The target was a bacterial DUF4178 domain-containing protein.

Target sequence: MGTIRLQVIDDSISSDWWKKLVGRFVCIGDELEIRCWKEEVLEIQQASRYGTPSEDGLEVSVKGTVTDALLTELLTEAPADNGEFRKMTKYFSIFIKGKNMHFYSEHYGTELYITGASSDDISFFSKTIAPYEKQLSVCIDQSN

Starting minibinder sequence: MEFARFYYKDNDGRPRSLLRVPPDNAPERLKKLASHFSPDSEAYRLIQGAIEGYQENREAFFRV

Predicted starting complex, target first:
Amino acid sequence: MGTIRLQVIDDSISSDWWKKLVGRFVCIGDELEIRCWKEEVLEIQQASRYGTPSEDGLEVSVKGTVTDALLTELLTEAPADNGEFRKMTKYFSIFIKGKNMHFYSEHYGTELYITGASSDDISFFSKTIAPYEKQLSVCIDQSN
Amino acid sequence: MEFARFYYKDNDGRPRSLLRVPPDNAPERLKKLASHFSPDSEAYRLIQGAIEGYQENREAFFRV
Repeated sequence: MGTIRLQVIDDSISSDWWKKLVGRFVCIGDELEIRCWKEEVLEIQQASRYGTPSEDGLEVSVKGTVTDALLTELLTEAPADNGEFRKMTKYFSIFIKGKNMHFYSEHYGTELYITGASSDDISFFSKTIAPYEKQLSVCIDQSN
Repeated sequence: MEFARFYYKDNDGRPRSLLRVPPDNAPERLKKLASHFSPDSEAYRLIQGAIEGYQENREAFFRV
């Protein structure tokens, strides 16, 4: 099993790779937490369709379960970029916990942490990000 | 690759990641992140404090 760490290092990157990884790693029924800054009222409102919000310091944590509606949104959203911080997704943090796999998207999708990846998962990941190799910093740590 | 790491603390005093960035881009990426928030927001103030702290002592931001 392996661990994948990814960081966007070039703001001009598209979000296509992020969506492909979501489609591979995120499954309906997985445990979900979406976190937003408390000032991100519209994002909190949208996230609250997928779980129960609670305040946690400067953030709001929305906990629920991955549904088809959430996946559809994540795979089809067009993140805004008006010269500000480049986003792969509108959500500051998305934490997905499967049975043996974690998919953590941080800082609007510009940082990923994936654990429990099989060899086939790592192969898929590497193929998916290959066109973007100069725009991403990637560390993959495999056991076995 | 070396990354500058920026944190804030939640209500329980635990560090929460604010941003990880390559050091050459850190002030620029923090400024872009700040522009996402209203200047009156707590998040904006945190990010501006991080920019100032980084400019004063870069080494402190590589030890987490």

All structures and outcomes described here were computed, and none was tested in the laboratory.

The first mutant combined K32V and F37V. In the starting binder, Lys32 of helix 1 formed a salt bridge with target Asp11 and lay against target Phe85, while the loop residue Phe37 rested on target Trp37 and Glu40. The pair was predicted to be deleterious, and the starting design remained the baseline. No reliable complex emerged. Valine probably lacked the reach of either original side chain, although the two effects could not be separated.

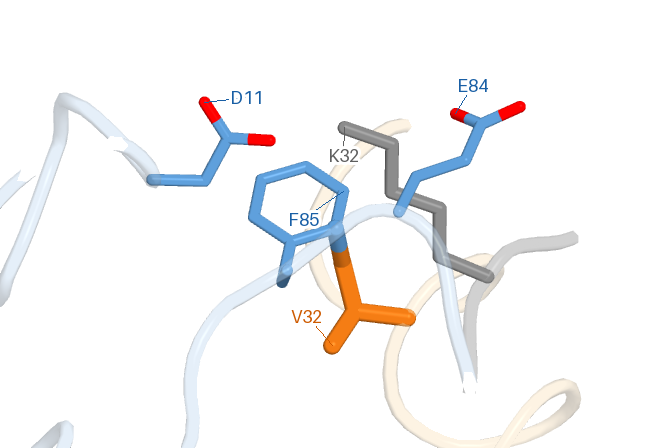
K32V beside target Asp11, Glu84 and Phe85, with the old side chain in gray, the new one in orange and target residues in blue. Throughout, dashed lines are the polar contacts of just the one model drawn; the discussion ignores those that don't recur across predictions.

Next came M1N, R16F and S41M. Binder Met1 and Ser41, both in loops, had touched target Ile9 and Glu39 respectively, and Arg16 in strand 2 had paired with target Glu59 while lying against target Arg35. Computed binding went down, and the baseline was kept. The binder's placement became uncertain, so any relief from separating two arginines was apparently outweighed.

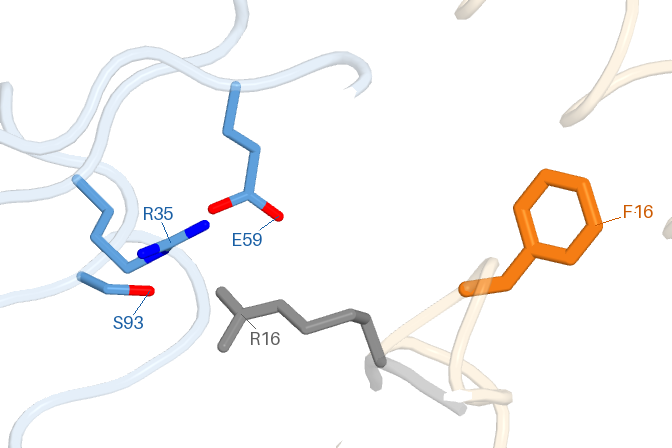
R16F, overlaid on the earlier pose, with target Arg35, Glu59 and Ser93.

L33M and H36R in helix 1 were tried with L46A in helix 2. Binder Leu33 had contacted target Phe85, His36 had hydrogen-bonded to target Glu40, Lys87 and Tyr108, and Leu46 had touched target Trp37 and Leu58. The result was a large predicted gain, and all three substitutions entered the baseline.

Binder Met33 now reached target Trp37, Phe92 and His107. Binder Arg36 lay along target Phe85 and kept the bond to target Tyr108, despite the nearby positive charge of target Lys87. Binder Ala46 only grazed target Leu58, while binder Ala43 gained a backbone hydrogen bond to target Glu39. Flexible methionine may have fitted better among the aromatic rings, and alanine may have let helix 2 settle, but no single substitution could be credited.

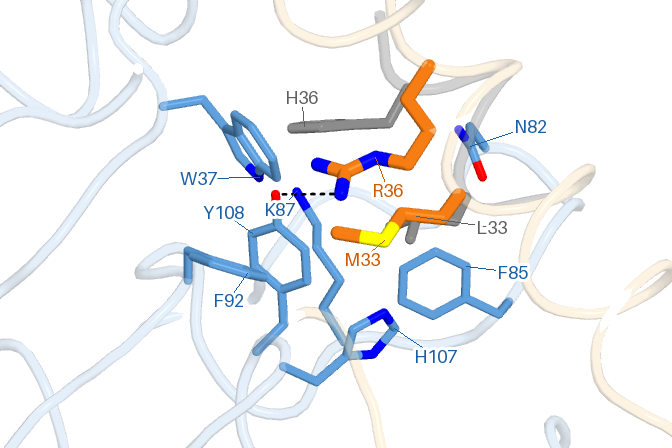
H36R and L33M among target Trp37, Phe85, Lys87, Phe92, His107 and Tyr108.

The fourth mutant carried L19A and P27V. Binder Leu19 in strand 2 had leaned on target His107, whereas Pro27 in helix 1 had no lasting target contact. This mutant was superior by the score and became the baseline. Binder Ala19 still touched target His107, binder Leu18 reached target Phe92, and binder Asp10 and Asn11 engaged target Leu58. A smaller side chain may have seated the strand better, or replacing proline may have steadied the helix.

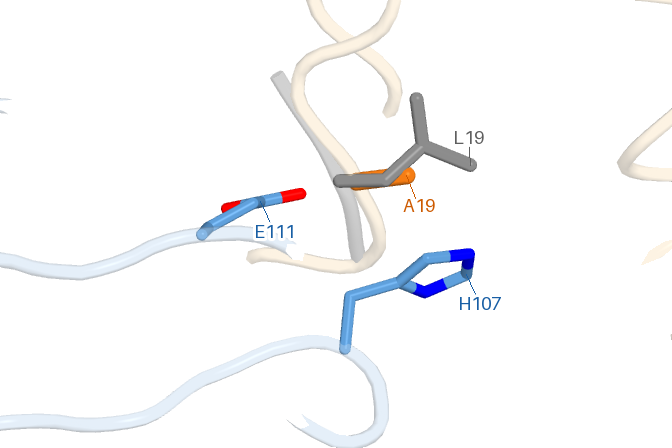
L19A beside target His107 and Glu111.

A4V, N11S and M33Y followed. Binder Ala4 in strand 1 had no regular partner, the loop residue Asn11 touched target Leu58, and Met33 sat among target Trp37, Phe85, Phe92, His107 and Tyr108. The set was predicted to be neutral and was not adopted. Binder Ser11 only brushed the target, but Tyr33 kept most of the aromatic neighbours and hydrogen-bonded to target Trp37 and Tyr108. This site seemed able to accommodate a ring.

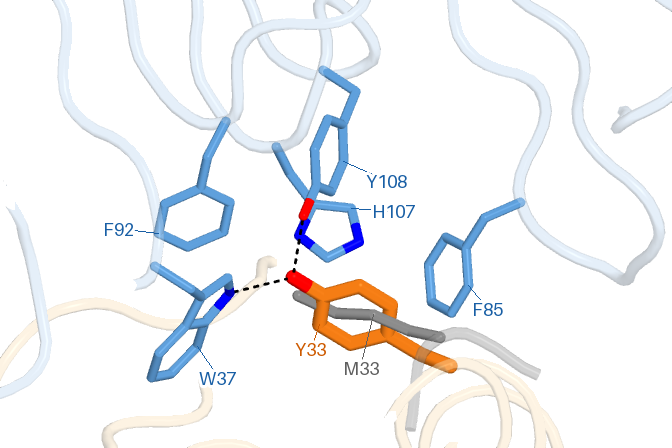
M33Y among target Trp37, Phe85, Phe92, His107 and Tyr108.

The sixth mutant joined Y8V, R29N and S41H. Binder Tyr8 in strand 1 had covered target Trp37 and Leu58 and hydrogen-bonded to target Glu59, and Ser41 had touched target Glu39. Binder Arg29 in helix 1 had paired with target Asp11, lain on target Phe85, and hydrogen-bonded to the target's His107 and Arg86 backbone. Computed binding fell sharply. No dependable pose remained, plausibly because the shorter side chains at positions 8 and 29 could not span those partners.

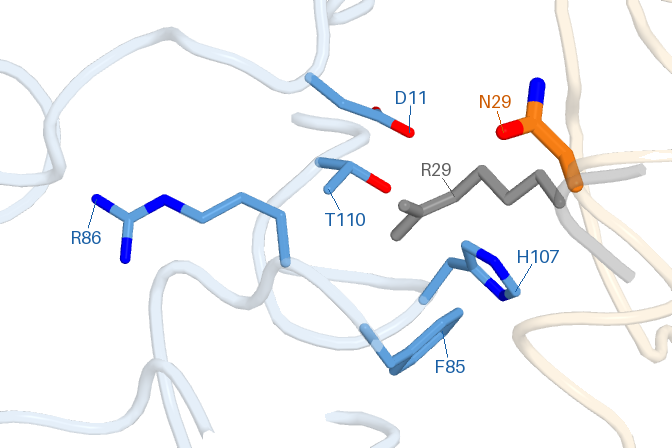
R29N, overlaid on the earlier pose, with target Asp11, Phe85, Arg86 and His107.

F3L, Y8Q and D10N altered the binder's N-terminal loop and first strand. Its Phe3 had rested on target Gln7, Ile9 and Ser137, Tyr8 on target Trp37 and Leu58, and Asp10 had bonded to the backbone of target Leu58. The mutant was far inferior by the score. The binder shifted, its Leu3 met target Arg5, and its Gln8 and Asn10 held no steady contacts. The two aromatic rings had probably helped fix its position.

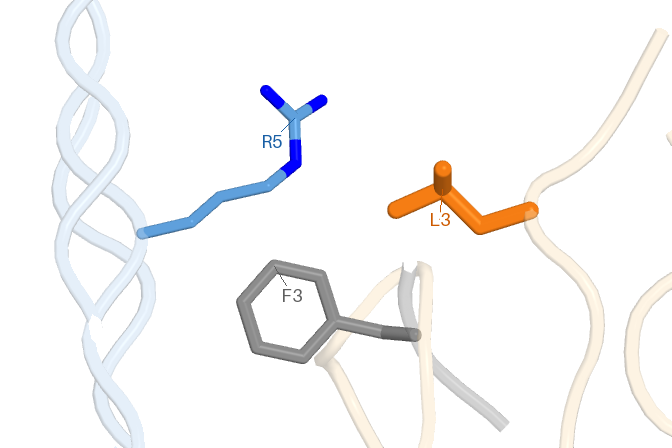
F3L near target Arg5, with the old binder overlaid on the new pose.

R29K and S35N both lay in helix 1, where binder Arg29 held its network around target Asp11 and Ser35 had no persistent contact. Computed binding was essentially unchanged, and the baseline stayed. Binder Lys29 only skimmed the target, including Asp11, Phe85 and His107, and Asn35 remained free. A long, positively charged side chain may therefore have mattered more than arginine's particular hydrogen bonds.

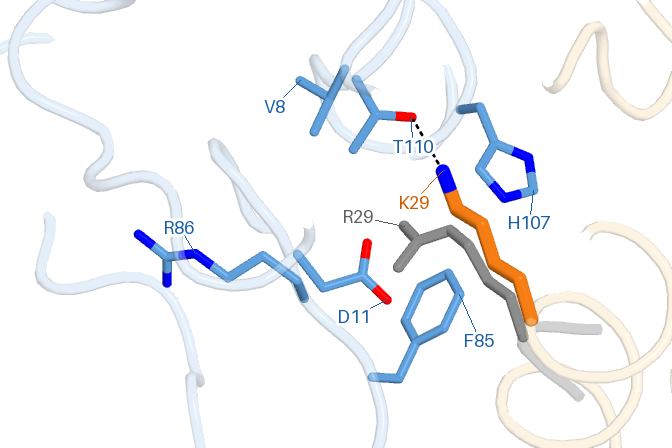
R29K with target Val8, Asp11, Phe85, Arg86, His107 and Thr110.

N11P was then paired with L18I. Binder Asn11 had touched target Leu58, and Leu18 in strand 2 had nestled against target Trp37 and Phe92 while its backbone bonded to target His107. The pair was predicted to be neutral and was left behind. Binder Pro11 met target Gly57, and Ile18 made only light contact with leucine's former partners. The loop appeared tolerant, and isoleucine perhaps preserved enough hydrophobic bulk.

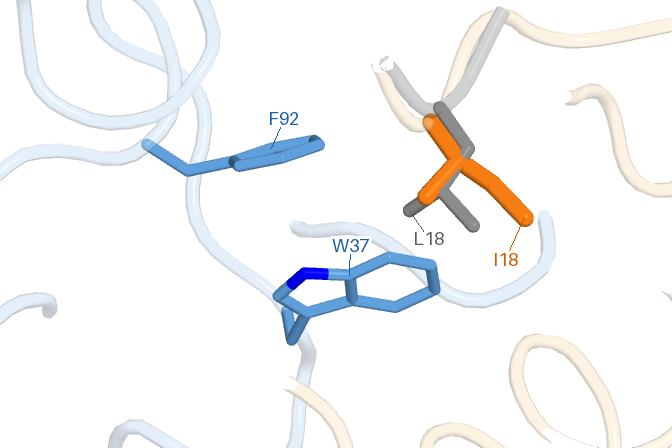
L18I beside target Trp37 and Phe92.

A19P and A46G replaced two binder alanines, which had touched target His107 and Trp37 respectively. A large predicted loss followed, and the binder could not be placed reliably. Proline removes a backbone hydrogen-bond donor from a strand and glycine tends to loosen a helix, so either could have disturbed the fold.

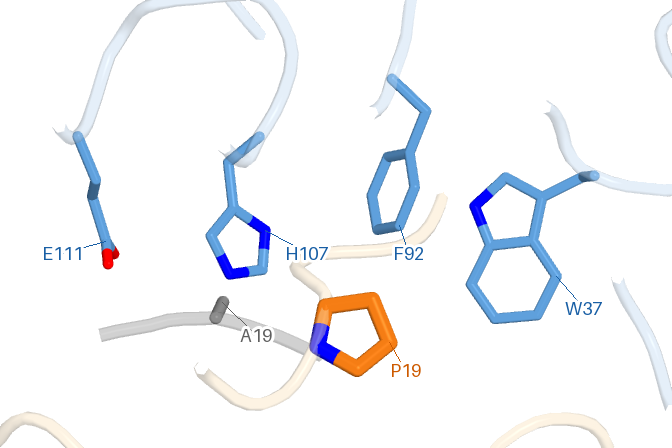
A19P with target Trp37, Phe92, His107 and Glu111.

A4V returned alongside E42P. Binder Ala4 had no steady partner, but Glu42 in helix 2 formed a salt bridge with target Lys38, made a backbone hydrogen bond to target Glu39 and touched target Leu58. Computed binding went down. Binder Pro42 merely grazed target Glu39 and Leu58, having neither a charge nor a backbone NH to offer. Since A4V had already appeared in a neutral mutant, proline was the likelier cause.

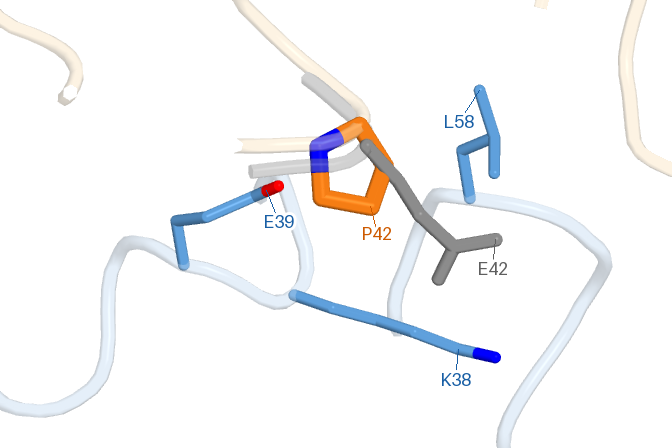
E42P beside target Lys38, Glu39 and Leu58.

The twelfth mutant combined R29K with E42P, replacing the binder's salt-bridge partners for target Asp11 and Lys38. It was inferior by the score. Binder Lys29 lay against target Phe85, and Pro42 again lacked glutamate's polar contacts. Because lysine had been tolerated earlier, this strengthened the inference against proline at position 42.

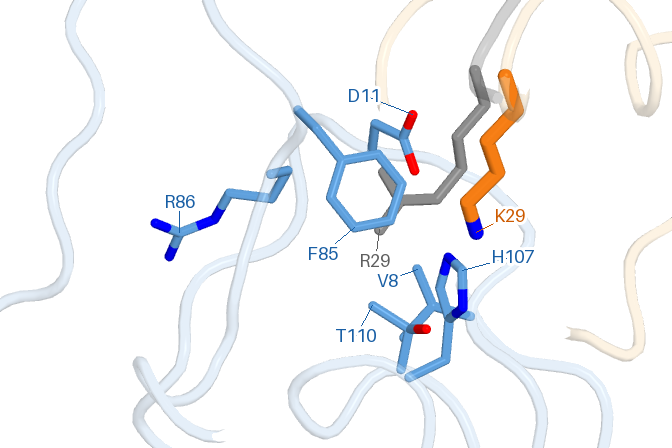
R29K near target Asp11, Phe85, Arg86 and His107.

A19L, M33Y and R58P came next. Binder Ala19 had touched target His107, Met33 had occupied the target's aromatic cluster, and Arg58 in helix 2 had no stable target contact. The combination was predicted to be strongly deleterious, and no trustworthy complex formed. Leucine at 19 and tyrosine at 33 had each allowed a defined pose before, so suspicion fell on proline disrupting the helix, though the two larger side chains might also have crowded each other.

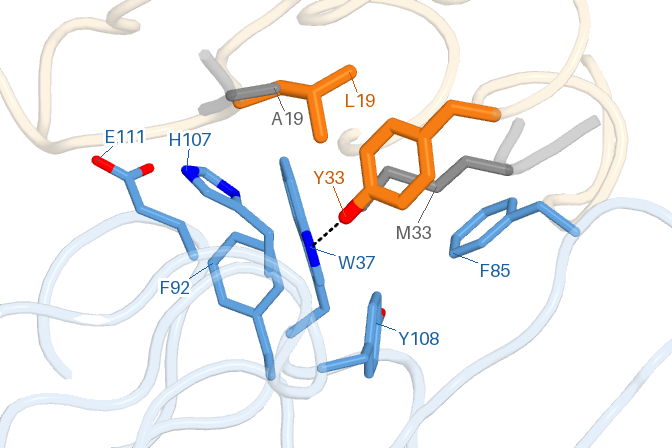
M33Y and A19L with target Trp37, Phe85, Phe92, His107, Tyr108 and Glu111.

L18T, R29Y and L30S were made together. Binder Leu18 had contacted target Trp37 and Phe92, Arg29 had paired with target Asp11, and Leu30 in helix 1 had brushed target His107. Computed binding dropped steeply. Binder Thr18 retained only the backbone bond to target His107, Tyr29 met target Phe85 and His107 without a salt bridge, and Ser30 lost touch. Reduced hydrophobic packing and the missing charge may both have contributed.

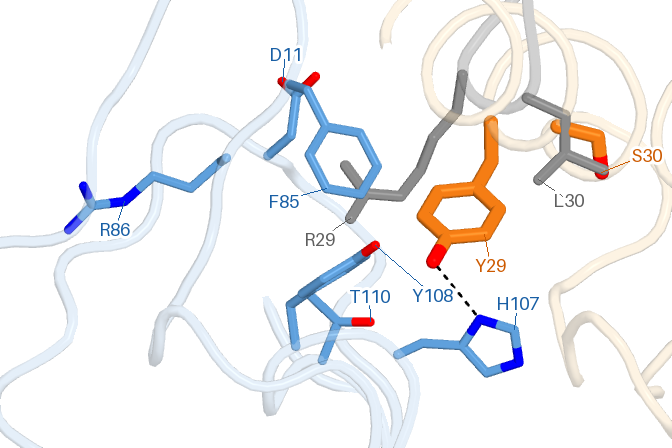
R29Y and L30S with target Asp11, Phe85, Arg86, His107 and Tyr108.

The fifteenth mutant carried R16G, S17H and R29F. In the baseline, binder Arg16 paired with target Asp56, Ser17 skimmed target Phe92 and Glu106, and Arg29 paired with target Asp11. The predicted loss was large. Binder His17 gained a hydrogen bond to target Glu111, but Gly16 had no partner and Phe29 kept only target His107. The new bond apparently could not offset the removal of both arginines, and glycine may also have weakened strand 2.

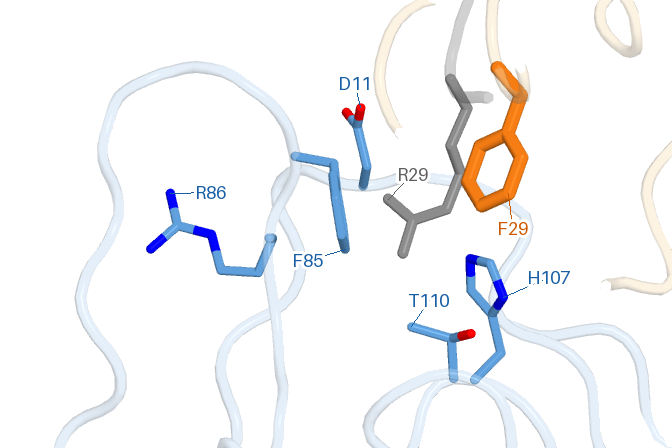
R29F beside target Asp11, Phe85, Arg86 and His107.

E42P was then tested with G49E, also in helix 2. Binder Glu42 had engaged target Lys38 and Glu39, while Gly49 had no consistent target contact. The mutant was far inferior by the score. Binder Pro42 again made only glancing contacts, Glu49 found no partner, and binder Arg36 left target Phe85 and paired with target Glu43. As the loss exceeded those of the earlier Pro42 mutants, glutamate may have upset the binder's own packing, which the contacts could not establish.

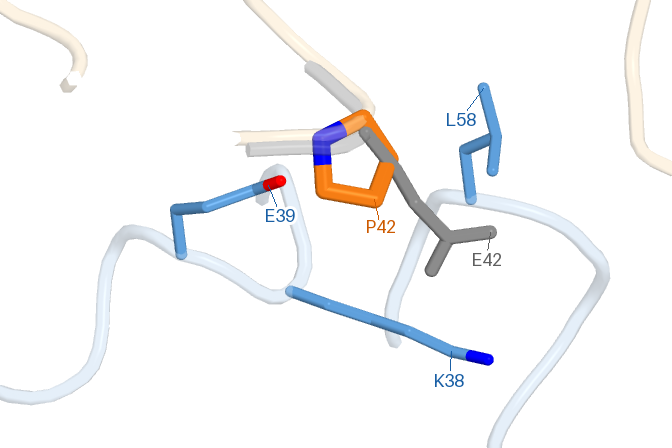
E42P with target Lys38, Glu39 and Leu58.

F3L, A19H and R36K formed another set. Binder Phe3 had covered target Gln7, Ile9 and Ser137, Ala19 had touched target His107, and Arg36 had engaged target Glu40, Phe85 and Tyr108. The set was predicted to be deleterious. Binder His19 added a hydrogen bond to target Glu111, but Leu3 kept only target Gln7. Binder Lys36 preserved the salt bridge to target Glu40 while losing both aromatic partners, suggesting that charge alone did not reproduce arginine's role here.

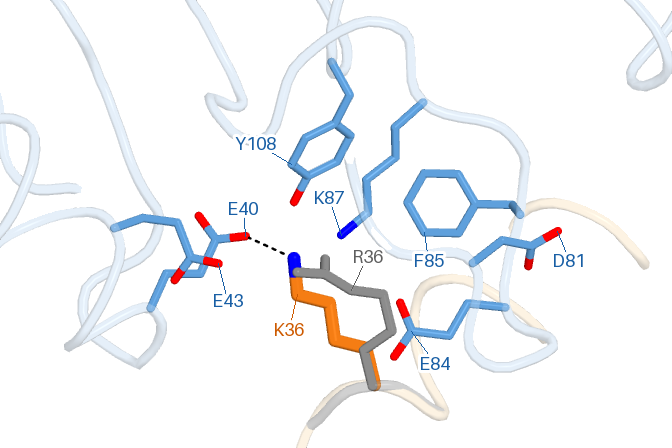
R36K among target Glu40, Glu43, Phe85, Lys87 and Tyr108.

D10H, R29E and K32G changed three charged binder residues. Of these, Asp10 had bonded to the backbone of target Leu58, Arg29 had paired with target Asp11, and Lys32 had lightly touched target Glu84 and Phe85. Computed binding went down markedly, with no credible pose. Glutamate at position 29 would be expected to repel target Asp11, and glycine may have destabilized helix 1.

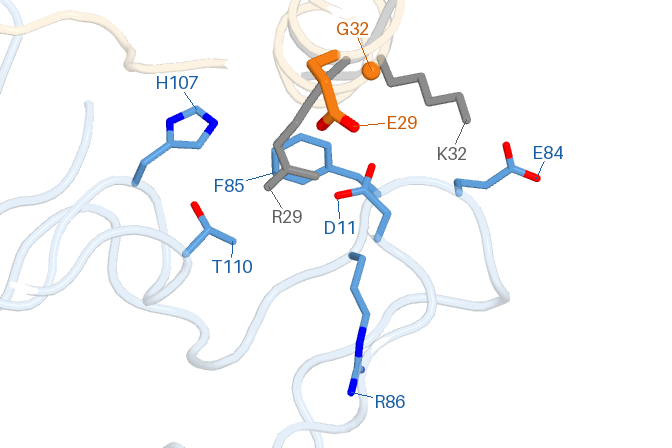
R29E and K32G, overlaid on the earlier pose, with target Asp11, Glu84, Phe85 and His107.

R20T was combined with F37H. Binder Arg20 in strand 2 had made a backbone hydrogen bond to target Glu111, and Phe37 had rested on target Trp37, Glu39 and Glu40. The outcome was a large predicted loss, with the binder's position unresolved. Both this mutant and the one containing F37V were consistent with a need for a large nonpolar ring at position 37, although neither isolated it.

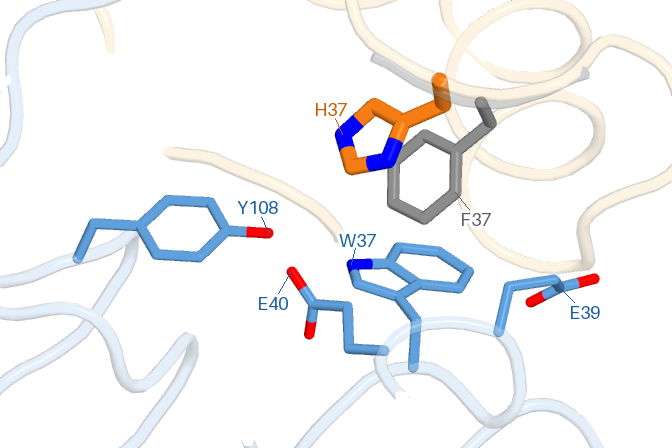
F37H, overlaid on the earlier pose, with target Trp37, Glu39, Glu40 and Tyr108.

The best design overall was the fourth mutant, which carried L19A, P27V, L33M, H36R and L46A. It was far superior to the start by the score, and its interface was predicted with confidence.

Final sequence: MEFARFYYKDNDGRPRSLARVPPDNAVERLKKMASRFSPDSEAYRAIQGAIEGYQENREAFFRV

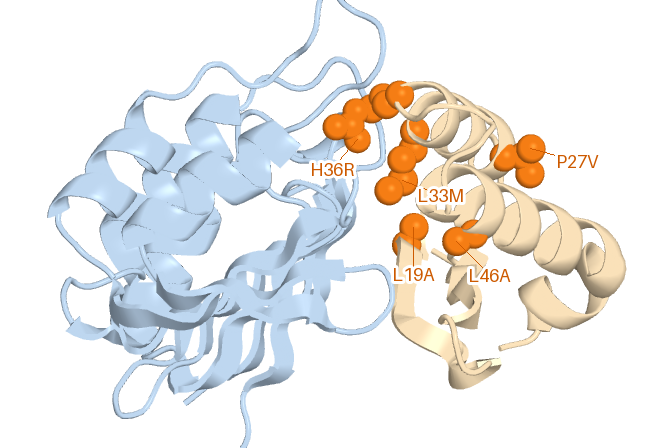
The whole final complex, with the target in pale blue, the binder in pale orange and side chains that differ from the start as orange spheres.

The predictions favored a binder that covered the target's aromatic cluster of Trp37, Phe85, Phe92, His107 and Tyr108, although every preference was inferred from combined substitutions. Binder position 33 suited methionine and tolerated tyrosine. Around it, the binder's aromatic Tyr8 and Phe37 and an aliphatic residue at 18 surrounded target Trp37, while binder Phe3 covered a separate patch at target Ile9. Small alanines served well at binder positions 19 and 46.

At the rim, the predictions favored complementary charges: binder arginine or lysine at 29 near target Asp11, Arg36 facing target Glu40, Arg16 facing target Asp56, and Glu42 facing target Lys38. They argued against replacing the binder's interface aromatics with smaller or more polar residues, removing or reversing the charge at 29, and introducing proline or glycine into strand 2 or the helices.